The target is a polymerase beta nucleotidyltransferase domain-containing protein from Candidatus Taylorbacteria, possibly just one domain of it. The site combines a helical stretch bearing a tryptophan and acidic residues with a nearby hydrophobic patch bordered by charges.

Target sequence: MMNFGLSEENTQTILETIRPYKEIEQAVIFGSRAMGNFKPTSDIDIALKGNISQTVINKIWGFLNDEAPRFPYKVDVLDYNAISNAELRKYIDTYGKVFFDRAKH

Starting antibody Fv: VH: EVKLVESGGGLVQPGGSRKLSCAASGFTFSDYGMAWVRQAPGKGPEWVAFITRKGVKKYYADTVTGRFTISRENAKNTLYLEMSSLRSEDTAMYYCARSIREGRSKGIFAYWGQGTSVTVSS VL: DVVMTQTPLSLPVSLGDQASISCRSSQSLLSFIGTNYLHWYLQKPGQSPKLLIYKGSNRFSGVPDRFSGSGSGTDFTLKISRVEAEDLGVYFCSQSRSWGVTFGGGTKLEIK

Predicted complex (target, then binder):
């Protein structure tokens, strides 16, 4: 199990924000936190997999960045299927780490 | 038309306190993050504080942490900056600024008021 | 803190000239997803700053297309293709990549 430099409370904040949206099948962390070369203030980069509306992406992004209490991180939230940059998609496929999977208990 | 009007500046003694206000109009105030940015004479701007649209999160520059408090009253379309333990280096024009949009646009200041001057001098 | 260095400090021009202003940051402003958190402002005499360019190359609403931003990472450039009188003033870059926002010291665009 990887904690990506996040406390249990911060990890649960992310998971509890994502979990209510049933259309989200997986969440993949990528970037410096997945690579292990992060700083305490590094961004949290998340790709969401599923048939996800832009409205849901915006709600998750807004809550984590603007509203979540005691959650100080900048978060980038992407719809994996809407990524137009092929290099970024390949990077996520190769080095991304799944940290939420609705199919698992 | 987006309009931001600061008030509450003036001359203050070192160690003193001052509360600035910014009246906002021409947009839905509660949809936007807000900032205070100051500018000393002849220098570049210095970001002071930022508050998210609902006021849940507040951020401060290291130079003012523990001495300044940002707050907002969304029902009154008003942003505040409470300043205490003022020093001569706090002398500046203080601007109220609106973020370009909610969320990821933190730190991008699309609209600025005309400023209110704070002078810290004995 | 991220230090923002602008060059030149003063840029004398004739109206109609092209102008180019450089901004360098002490740390990369490029996020992993390819966003450059570098922004440009113009402060005309006696006025507050106004946003021109955000996220490296995006013109803010109402900004003429003679303004363009370029660069990535640590080195950024603001270009004005044909300087007009209303373009005179002090230009500031800023970064919002790190925790705290910081601004450059300014470049004064003025008539020769």
């Amino acid at each position: 199990m990887m904690n990506f430099g996040l406390s249990e409370e911060n990890t649960q904040t992310i998971l509890e924000t994502i979990r209510p949206y049933k259309e989200i099948e997986q969440a993949v962390i990528f970037g410096s936190r997945a690579m292990g070369n992060f700083k305490p203030t590094s961004d949290i980069d998340i790709a969401l997999k599923g048939n996800i509306s832009q409205t849901v992406i915006n709600k998750i992004w807004g809550f984590l960045n603007d509203e979540a209490p005691r959650f100080p991180y900048k978060v980038d939230v992407l719809d994996y299927n809407a990524i137009s940059n092929a290099e970024l998609r390949k990077y996520i496929d190769t080095y991304g780490k799944v940290f939420f999977d609705r199919a698992k208990h | 038309e987006v309009k931001l009007v600061e008030s509450g500046g003036g001359l203050v003694q070192p160690g003193g306190s001052r509360k600035l206000s910014c009246a906002a109009s021409g947009f839905t105030f509660s949809d936007y993050g807000m900032a205070w940015v100051r500018q000393a004479p002849g220098k570049g701007p210095e970001w002071v504080a930022f508050i998210t649209r609902k006021g849940v999160k507040k951020y401060y520059a290291d130079t003012v942490t523990g001495r300044f408090t940002i707050s907002r009253e969304n029902a009154k379309n008003t942003l505040y900056l409470e300043m205490s333990s003022l020093r001569s280096e706090d002398t500046a024009m203080y601007y109220c600024a609106r973020s370009i949009r909610e969320g990821r646009s933190k730190g991008i200041f699309a609209y600025w008021g005309q400023g209110t001057s704070v002078t810290v001098s004995s | 803190d991220v230090v923002m260095t602008q060059t030149p400090l003063s840029l004398p021009v004739s109206l109609g000239d092209q102008a180019s202003i450089s901004c360098r940051s002490s740390q990369s402003l490029l996020s992993f997803i390819g966003t450059n958190y570098l922004h440009w402002y113009l402060q005309k005499p006696g006025q507050s700053p106004k946003l021109l360019i955000y996220k490296g190359s995006n013109r803010f609403s109402g900004v003429p297309d003679r303004f363009s931003g370029s660069g990535s990472g640590t080195d950024f450039t603001l270009k004005i293709s044909r300087v007009e009188a209303e373009d005179l003033g002090v230009y500031f870059c800023s970064q919002s990549r790190s925790w705290g926002v910081t601004f450059g010291g300014g470049t004064k665009l003025e008539i020769k």

All structures and binding effects here are computed, and confirming them would take experiments. Numbering is sequential along each chain. Binder residues are marked VH or VL, and unmarked residues belong to the target. Each design edits the incumbent, the best design so far.

## Design 1

VH Gly103 grazes Trp61 and Asp66, while VL Trp99 rests on Pro72. What follows from changing VH glycine 103 to leucine and VL tryptophan 99 to tyrosine?

The design ranks better and becomes the incumbent. VH Leu103 lies against Trp61, while VL Tyr99 has no steady contact. Covering the tryptophan ring may supply the gain, though neither edit is tested alone.

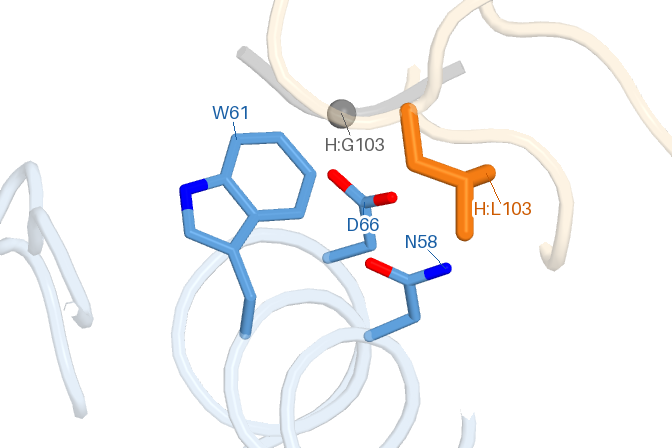
VH glycine 103 to leucine near Asn58, Trp61 and Asp66, with the old residue gray, the new orange and the target blue. Here and below, any dashes link polar atoms that lie close in one sampled model; some don't hold up in repeat predictions, and the text doesn't count them.

## Design 2

VH Arg104 touches Trp61 and hydrogen-bonds to the Val77 backbone; VH Lys106 bonds to the Asn65 backbone. How do VH arginine 104 to tyrosine and VH lysine 106 to histidine fare?

Predicted affinity is about the same, so the incumbent stays. VH Tyr104 retains the old contacts and adds packing against Asp76 and Val77. VH His106 meets Trp61 and Asn65 and hydrogen-bonds to Asp66. Extra packing may offset the loss of positive charge near acidic residues.

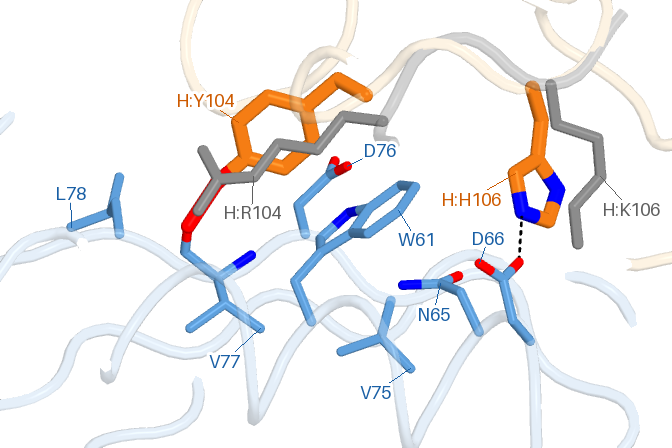
VH arginine 104 to tyrosine and VH lysine 106 to histidine, with Trp61, Asn65, Asp66 and Val77.

## Design 3

Neither VH Ile100 nor VH Glu102 steadily contacts the target. Do VH isoleucine 100 to leucine and VH glutamate 102 to proline matter?

The pair is predicted to strengthen binding and is kept. VH Leu100 makes no steady contact, and VH Pro102 only brushes Asp66. VH Leu103 gains Asn58, while VH Arg104 loses its Val77 bond. Proline may shape the loop, and removing glutamate may ease repulsion from Asp66.

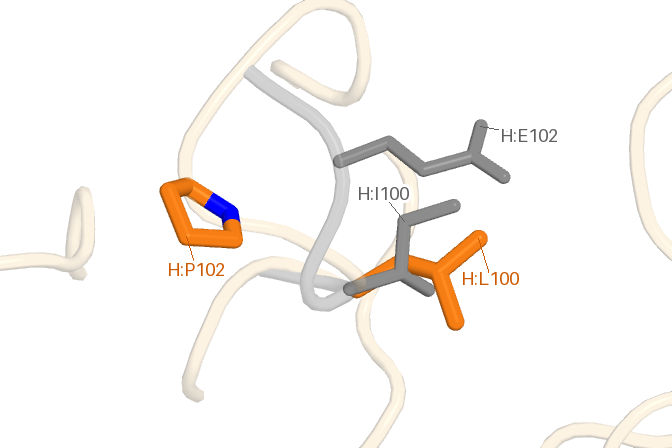
VH isoleucine 100 to leucine and VH glutamate 102 to proline, with the old binder overlaid on the new pose and no target residue near enough to draw.

## Design 4

VH Lys106 now lacks a steady target contact, as does VL Phe60. What comes of VH lysine 106 to histidine with VL phenylalanine 60 to tyrosine?

Predicted affinity is higher, and both edits carry forward. Neither new residue steadily touches the target, so the contacts leave the gain unexplained.

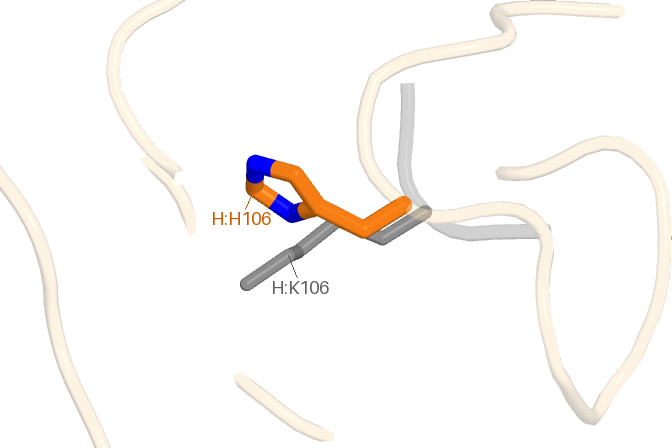
VH lysine 106 to histidine, with no target residue close enough to show.

## Design 5

VH Leu103 sits against Asn58 and Trp61, and VL Phe32 against Phe30, Gly31, Leu88 and Tyr91. What about VH leucine 103 to lysine and VL phenylalanine 32 to serine?

This design ranks far worse and is dropped. No reliable pose emerges, plausibly because hydrophobic packing is lost on both parts of the site.

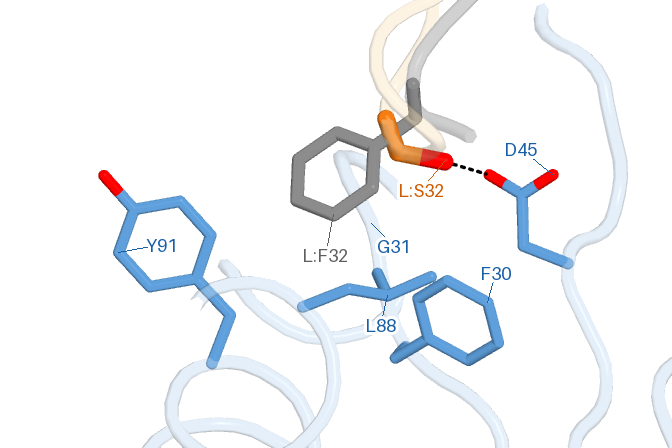
VL phenylalanine 32 to serine, with Phe30, Gly31, Leu88 and Tyr91.

## Design 6

VH Lys57 hydrogen-bonds to the backbones of Leu64, Asn65, Ala68 and Phe71; VL Tyr99 now bonds to the Asn65 backbone. What is the effect of VH lysine 57 to threonine and VL tyrosine 99 to tryptophan?

Predicted affinity is far lower, and the incumbent stands. The binder cannot be placed confidently. Since the starting design accommodates VL Trp99, suspicion falls on threonine, probably too short to reach the backbone carbonyls that lysine's amine can bridge.

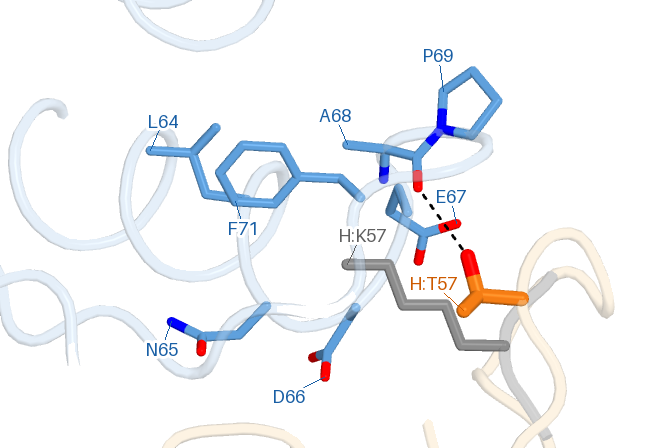
VH lysine 57 to threonine, with Leu64, Asn65, Ala68 and Phe71.

## Design 7

VH Arg53 forms salt bridges with Asp66 and Glu67. VL Arg97 pairs with Asp43 and makes a backbone hydrogen bond to the like-charged Lys74. How do VH arginine 53 to lysine and VL arginine 97 to serine compare?

They are predicted to weaken binding greatly and are discarded. VH Lys53 merely skims Asp66, VL Ser97 hardly reaches Asp43 or Lys74, and VH Arg104 loses a bond to Asn58. The missing salt bridges are the likely cause.

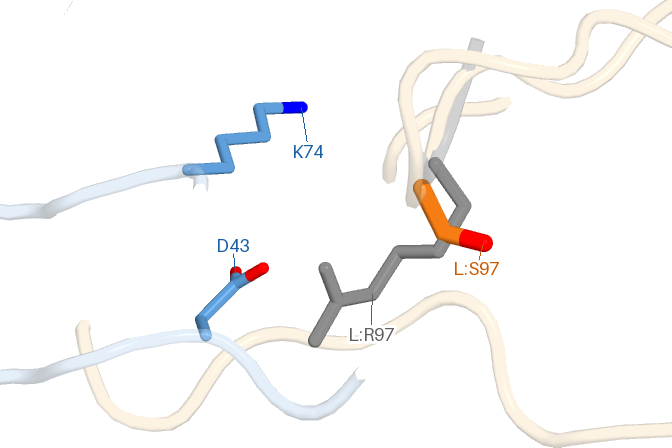
VL arginine 97 to serine beside Asp43 and Lys74.

## Design 8

VH Leu103 contacts Asn58 and Trp61; VL Ile33 contacts Phe30, Asp76 and Leu78. Where do VH leucine 103 to glycine and VL isoleucine 33 to valine lead?

The result ranks far worse and is set aside. VH Gly103 only grazes Trp61 and Asp66, whereas VL Val33 packs against Phe30, Leu78 and Leu88. Losing leucine seems the larger cost, though valine may contribute.

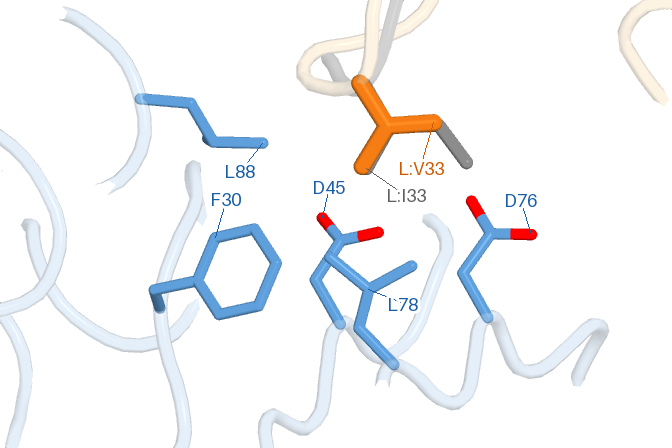
VL isoleucine 33 to valine, with Phe30, Asp76, Leu78 and Leu88.

## Design 9

With VH Leu103 on Asn58 and Trp61, and VL Arg97 engaging Asp43 and Lys74, what do VH leucine 103 to asparagine and VL arginine 97 to asparagine do?

Predicted affinity is much lower, so neither is kept. The pose is uncertain. A small neutral amide probably replaces neither hydrophobic packing nor a salt bridge.

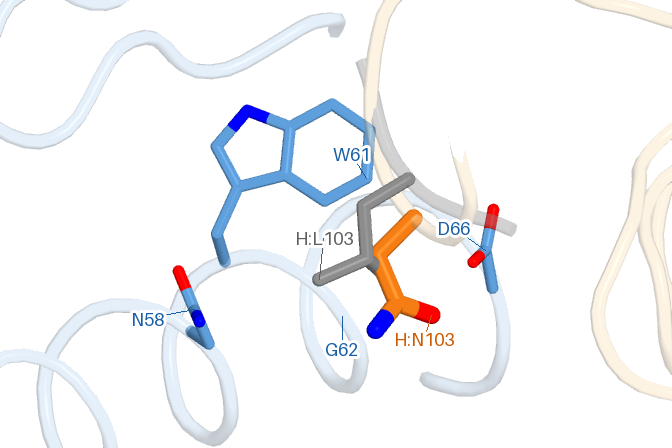
VH leucine 103 to asparagine, with Asn58, Trp61, Gly62 and Asp66.

## Design 10

VH Lys57 grips the backbone between Leu64 and Phe71, and VL Ile33 meets Phe30, Asp76 and Leu78. What happens with VH lysine 57 to tyrosine and VL isoleucine 33 to tyrosine?

The edits are predicted to weaken binding sharply, leaving the incumbent in place. There is no dependable pose to inspect, but the rings may crowd the interface, and tyrosine is unlikely to reproduce lysine's bonds.

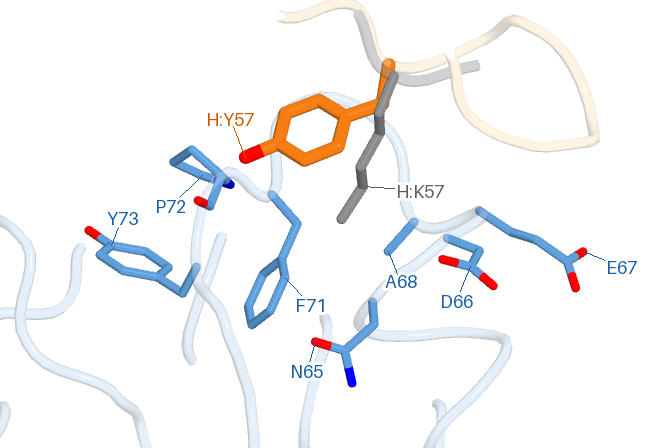
VH lysine 57 to tyrosine, overlaid on the earlier pose, with Asn65, Ala68 and Phe71.

## Design 11

VH Ser99 has no steady contact; VH Arg104 hydrogen-bonds to Asn58 and touches Trp61. How does VH serine 99 to glutamate fare alongside VH arginine 104 to tyrosine?

The design ranks better and takes over as incumbent. VH Tyr104 preserves both interactions and adds packing against Asn58; VH Glu99 has no steady partner. The same tyrosine edit brings no net gain in Design 2, so the altered loop or the glutamate may matter.

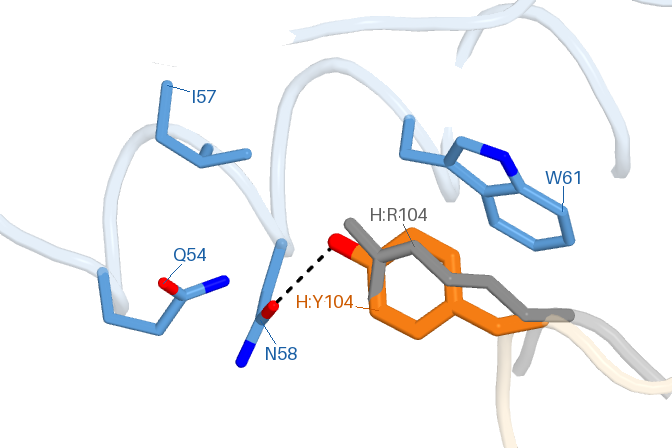
VH arginine 104 to tyrosine, with Gln54, Ile57, Asn58 and Trp61.

## Design 12

VH Lys54 forms a salt bridge with Glu67, and VL Ile33 touches Phe30, Asp76, Leu78 and Leu88. What results from VH lysine 54 to serine and VL isoleucine 33 to asparagine?

Predicted affinity is lower, and the incumbent remains. VH Ser54 hydrogen-bonds to Glu67; VL Asn33 bonds to Asp76 but leaves Phe30 and Leu88. VH Arg53 gains packing on Asp66, while VH Val56 and VH Lys57 lose contacts. The new hydrogen bonds apparently cannot repay the lost charge pairing and packing.

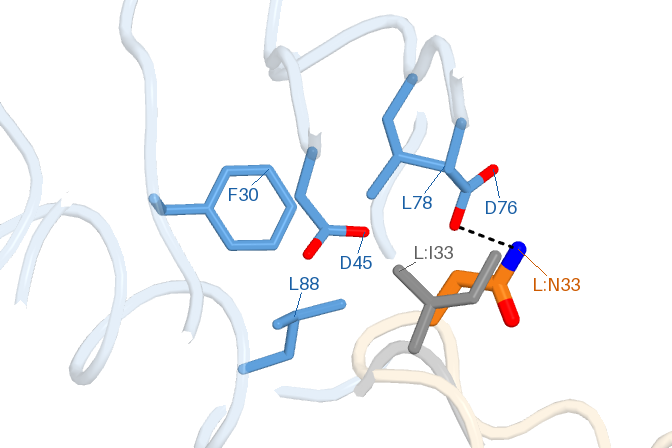
VL isoleucine 33 to asparagine, with Phe30, Asp76, Leu78 and Leu88.

## Design 13

VL Gly56 and VL Gly100 lack steady target contacts. Do VL glycine 56 to alanine and VL glycine 100 to lysine matter?

The design ranks about level and is not adopted. Neither new side chain engages the target, which probably explains why.

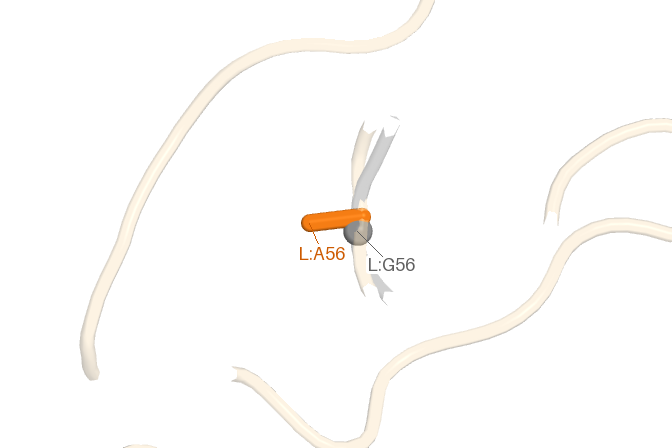
VL glycine 56 to alanine, with no target residue within drawing range.

## Design 14

VH Thr52 touches Asp66 and bonds to its backbone, while VH Tyr104 engages Asn58 and Trp61. What follows VH threonine 52 to histidine and VH tyrosine 104 to valine?

Ranking far worse, the pair is rejected. No trustworthy pose results. Histidine may crowd Asp66, and valine lacks tyrosine's reach and hydroxyl.

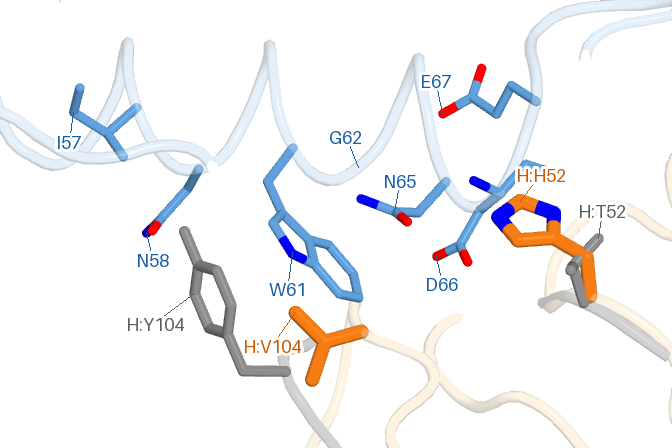
VH threonine 52 to histidine and VH tyrosine 104 to valine, overlaid on the earlier pose, with Asn58, Trp61 and Asp66.

## Design 15

VH Leu103 lies on Asn58 and Trp61, and VL Tyr37 brushes Lys74 and Asp76. How do VH leucine 103 to isoleucine and VL tyrosine 37 to methionine fare?

Predicted affinity is far lower, and the incumbent holds. VH Ile103 keeps both partners and VL Met37 grazes Lys74. However, VH Arg53 loses its Glu67 salt bridge, VH Tyr104 its Asn58 bond, and VL Phe32 its Leu88 contact. Either edit may shift the overall fit.

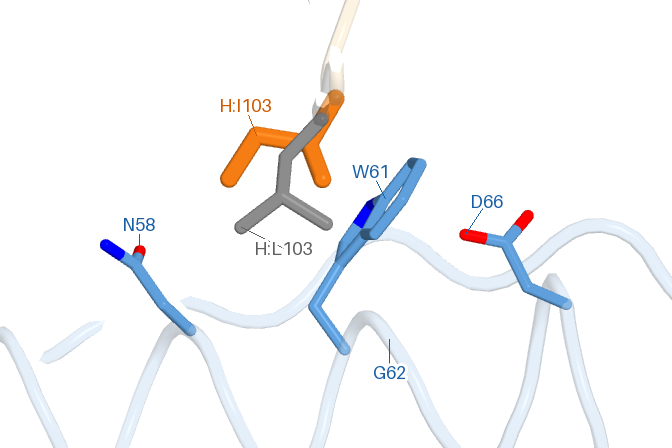
VH leucine 103 to isoleucine, with Asn58, Trp61, Gly62 and Asp66.

## What the target wants

Design 11 is the overall best, ranking far better than the start with a confidently predicted interface. It carries VH Glu99, VH Leu100, VH Pro102, VH Leu103, VH Tyr104, VH His106, VL Tyr60 and VL Tyr99.

Final sequence: VH: EVKLVESGGGLVQPGGSRKLSCAASGFTFSDYGMAWVRQAPGKGPEWVAFITRKGVKKYYADTVTGRFTISRENAKNTLYLEMSSLRSEDTAMYYCARELRPLYSHGIFAYWGQGTSVTVSS VL: DVVMTQTPLSLPVSLGDQASISCRSSQSLLSFIGTNYLHWYLQKPGQSPKLLIYKGSNRYSGVPDRFSGSGSGTDFTLKISRVEAEDLGVYFCSQSRSYGVTFGGGTKLEIK

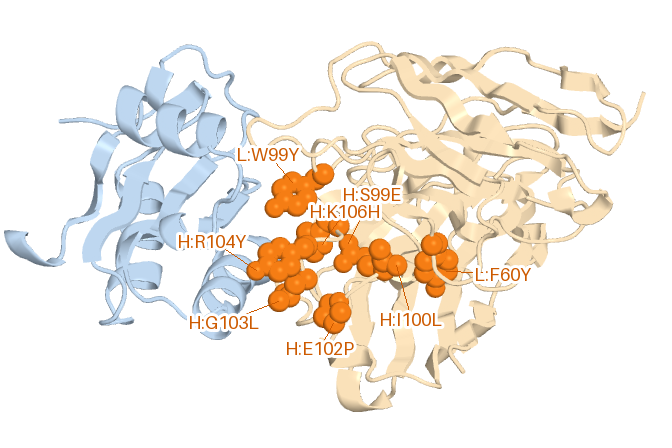
The final complex, with the target pale blue, the binder pale orange and side chains changed from the start as orange spheres.

Because the edits come in pairs, individual preferences remain inferences. The predictions favor covering Trp61 with VH Leu103, VH Tyr104 and VH His106, whose two rings can also offer hydrogen bonds, here to Asn58 and Asp66 respectively. They favor hydrophobic VL Phe32 and VL Ile33 around Phe30 and Leu88, and compact VH Thr52 and long VH Lys57 against the target backbone. The acids call for long positive side chains: VH Arg53 and VH Lys54 around Asp66 and Glu67, and VL Arg97 at Asp43.

The predictions disfavor shrinking the hydrophobic anchors or making them polar, shortening the salt-bridging residues, and placing rings at VH 52 or VH 57. Even conservative swaps at these contacts deserve caution.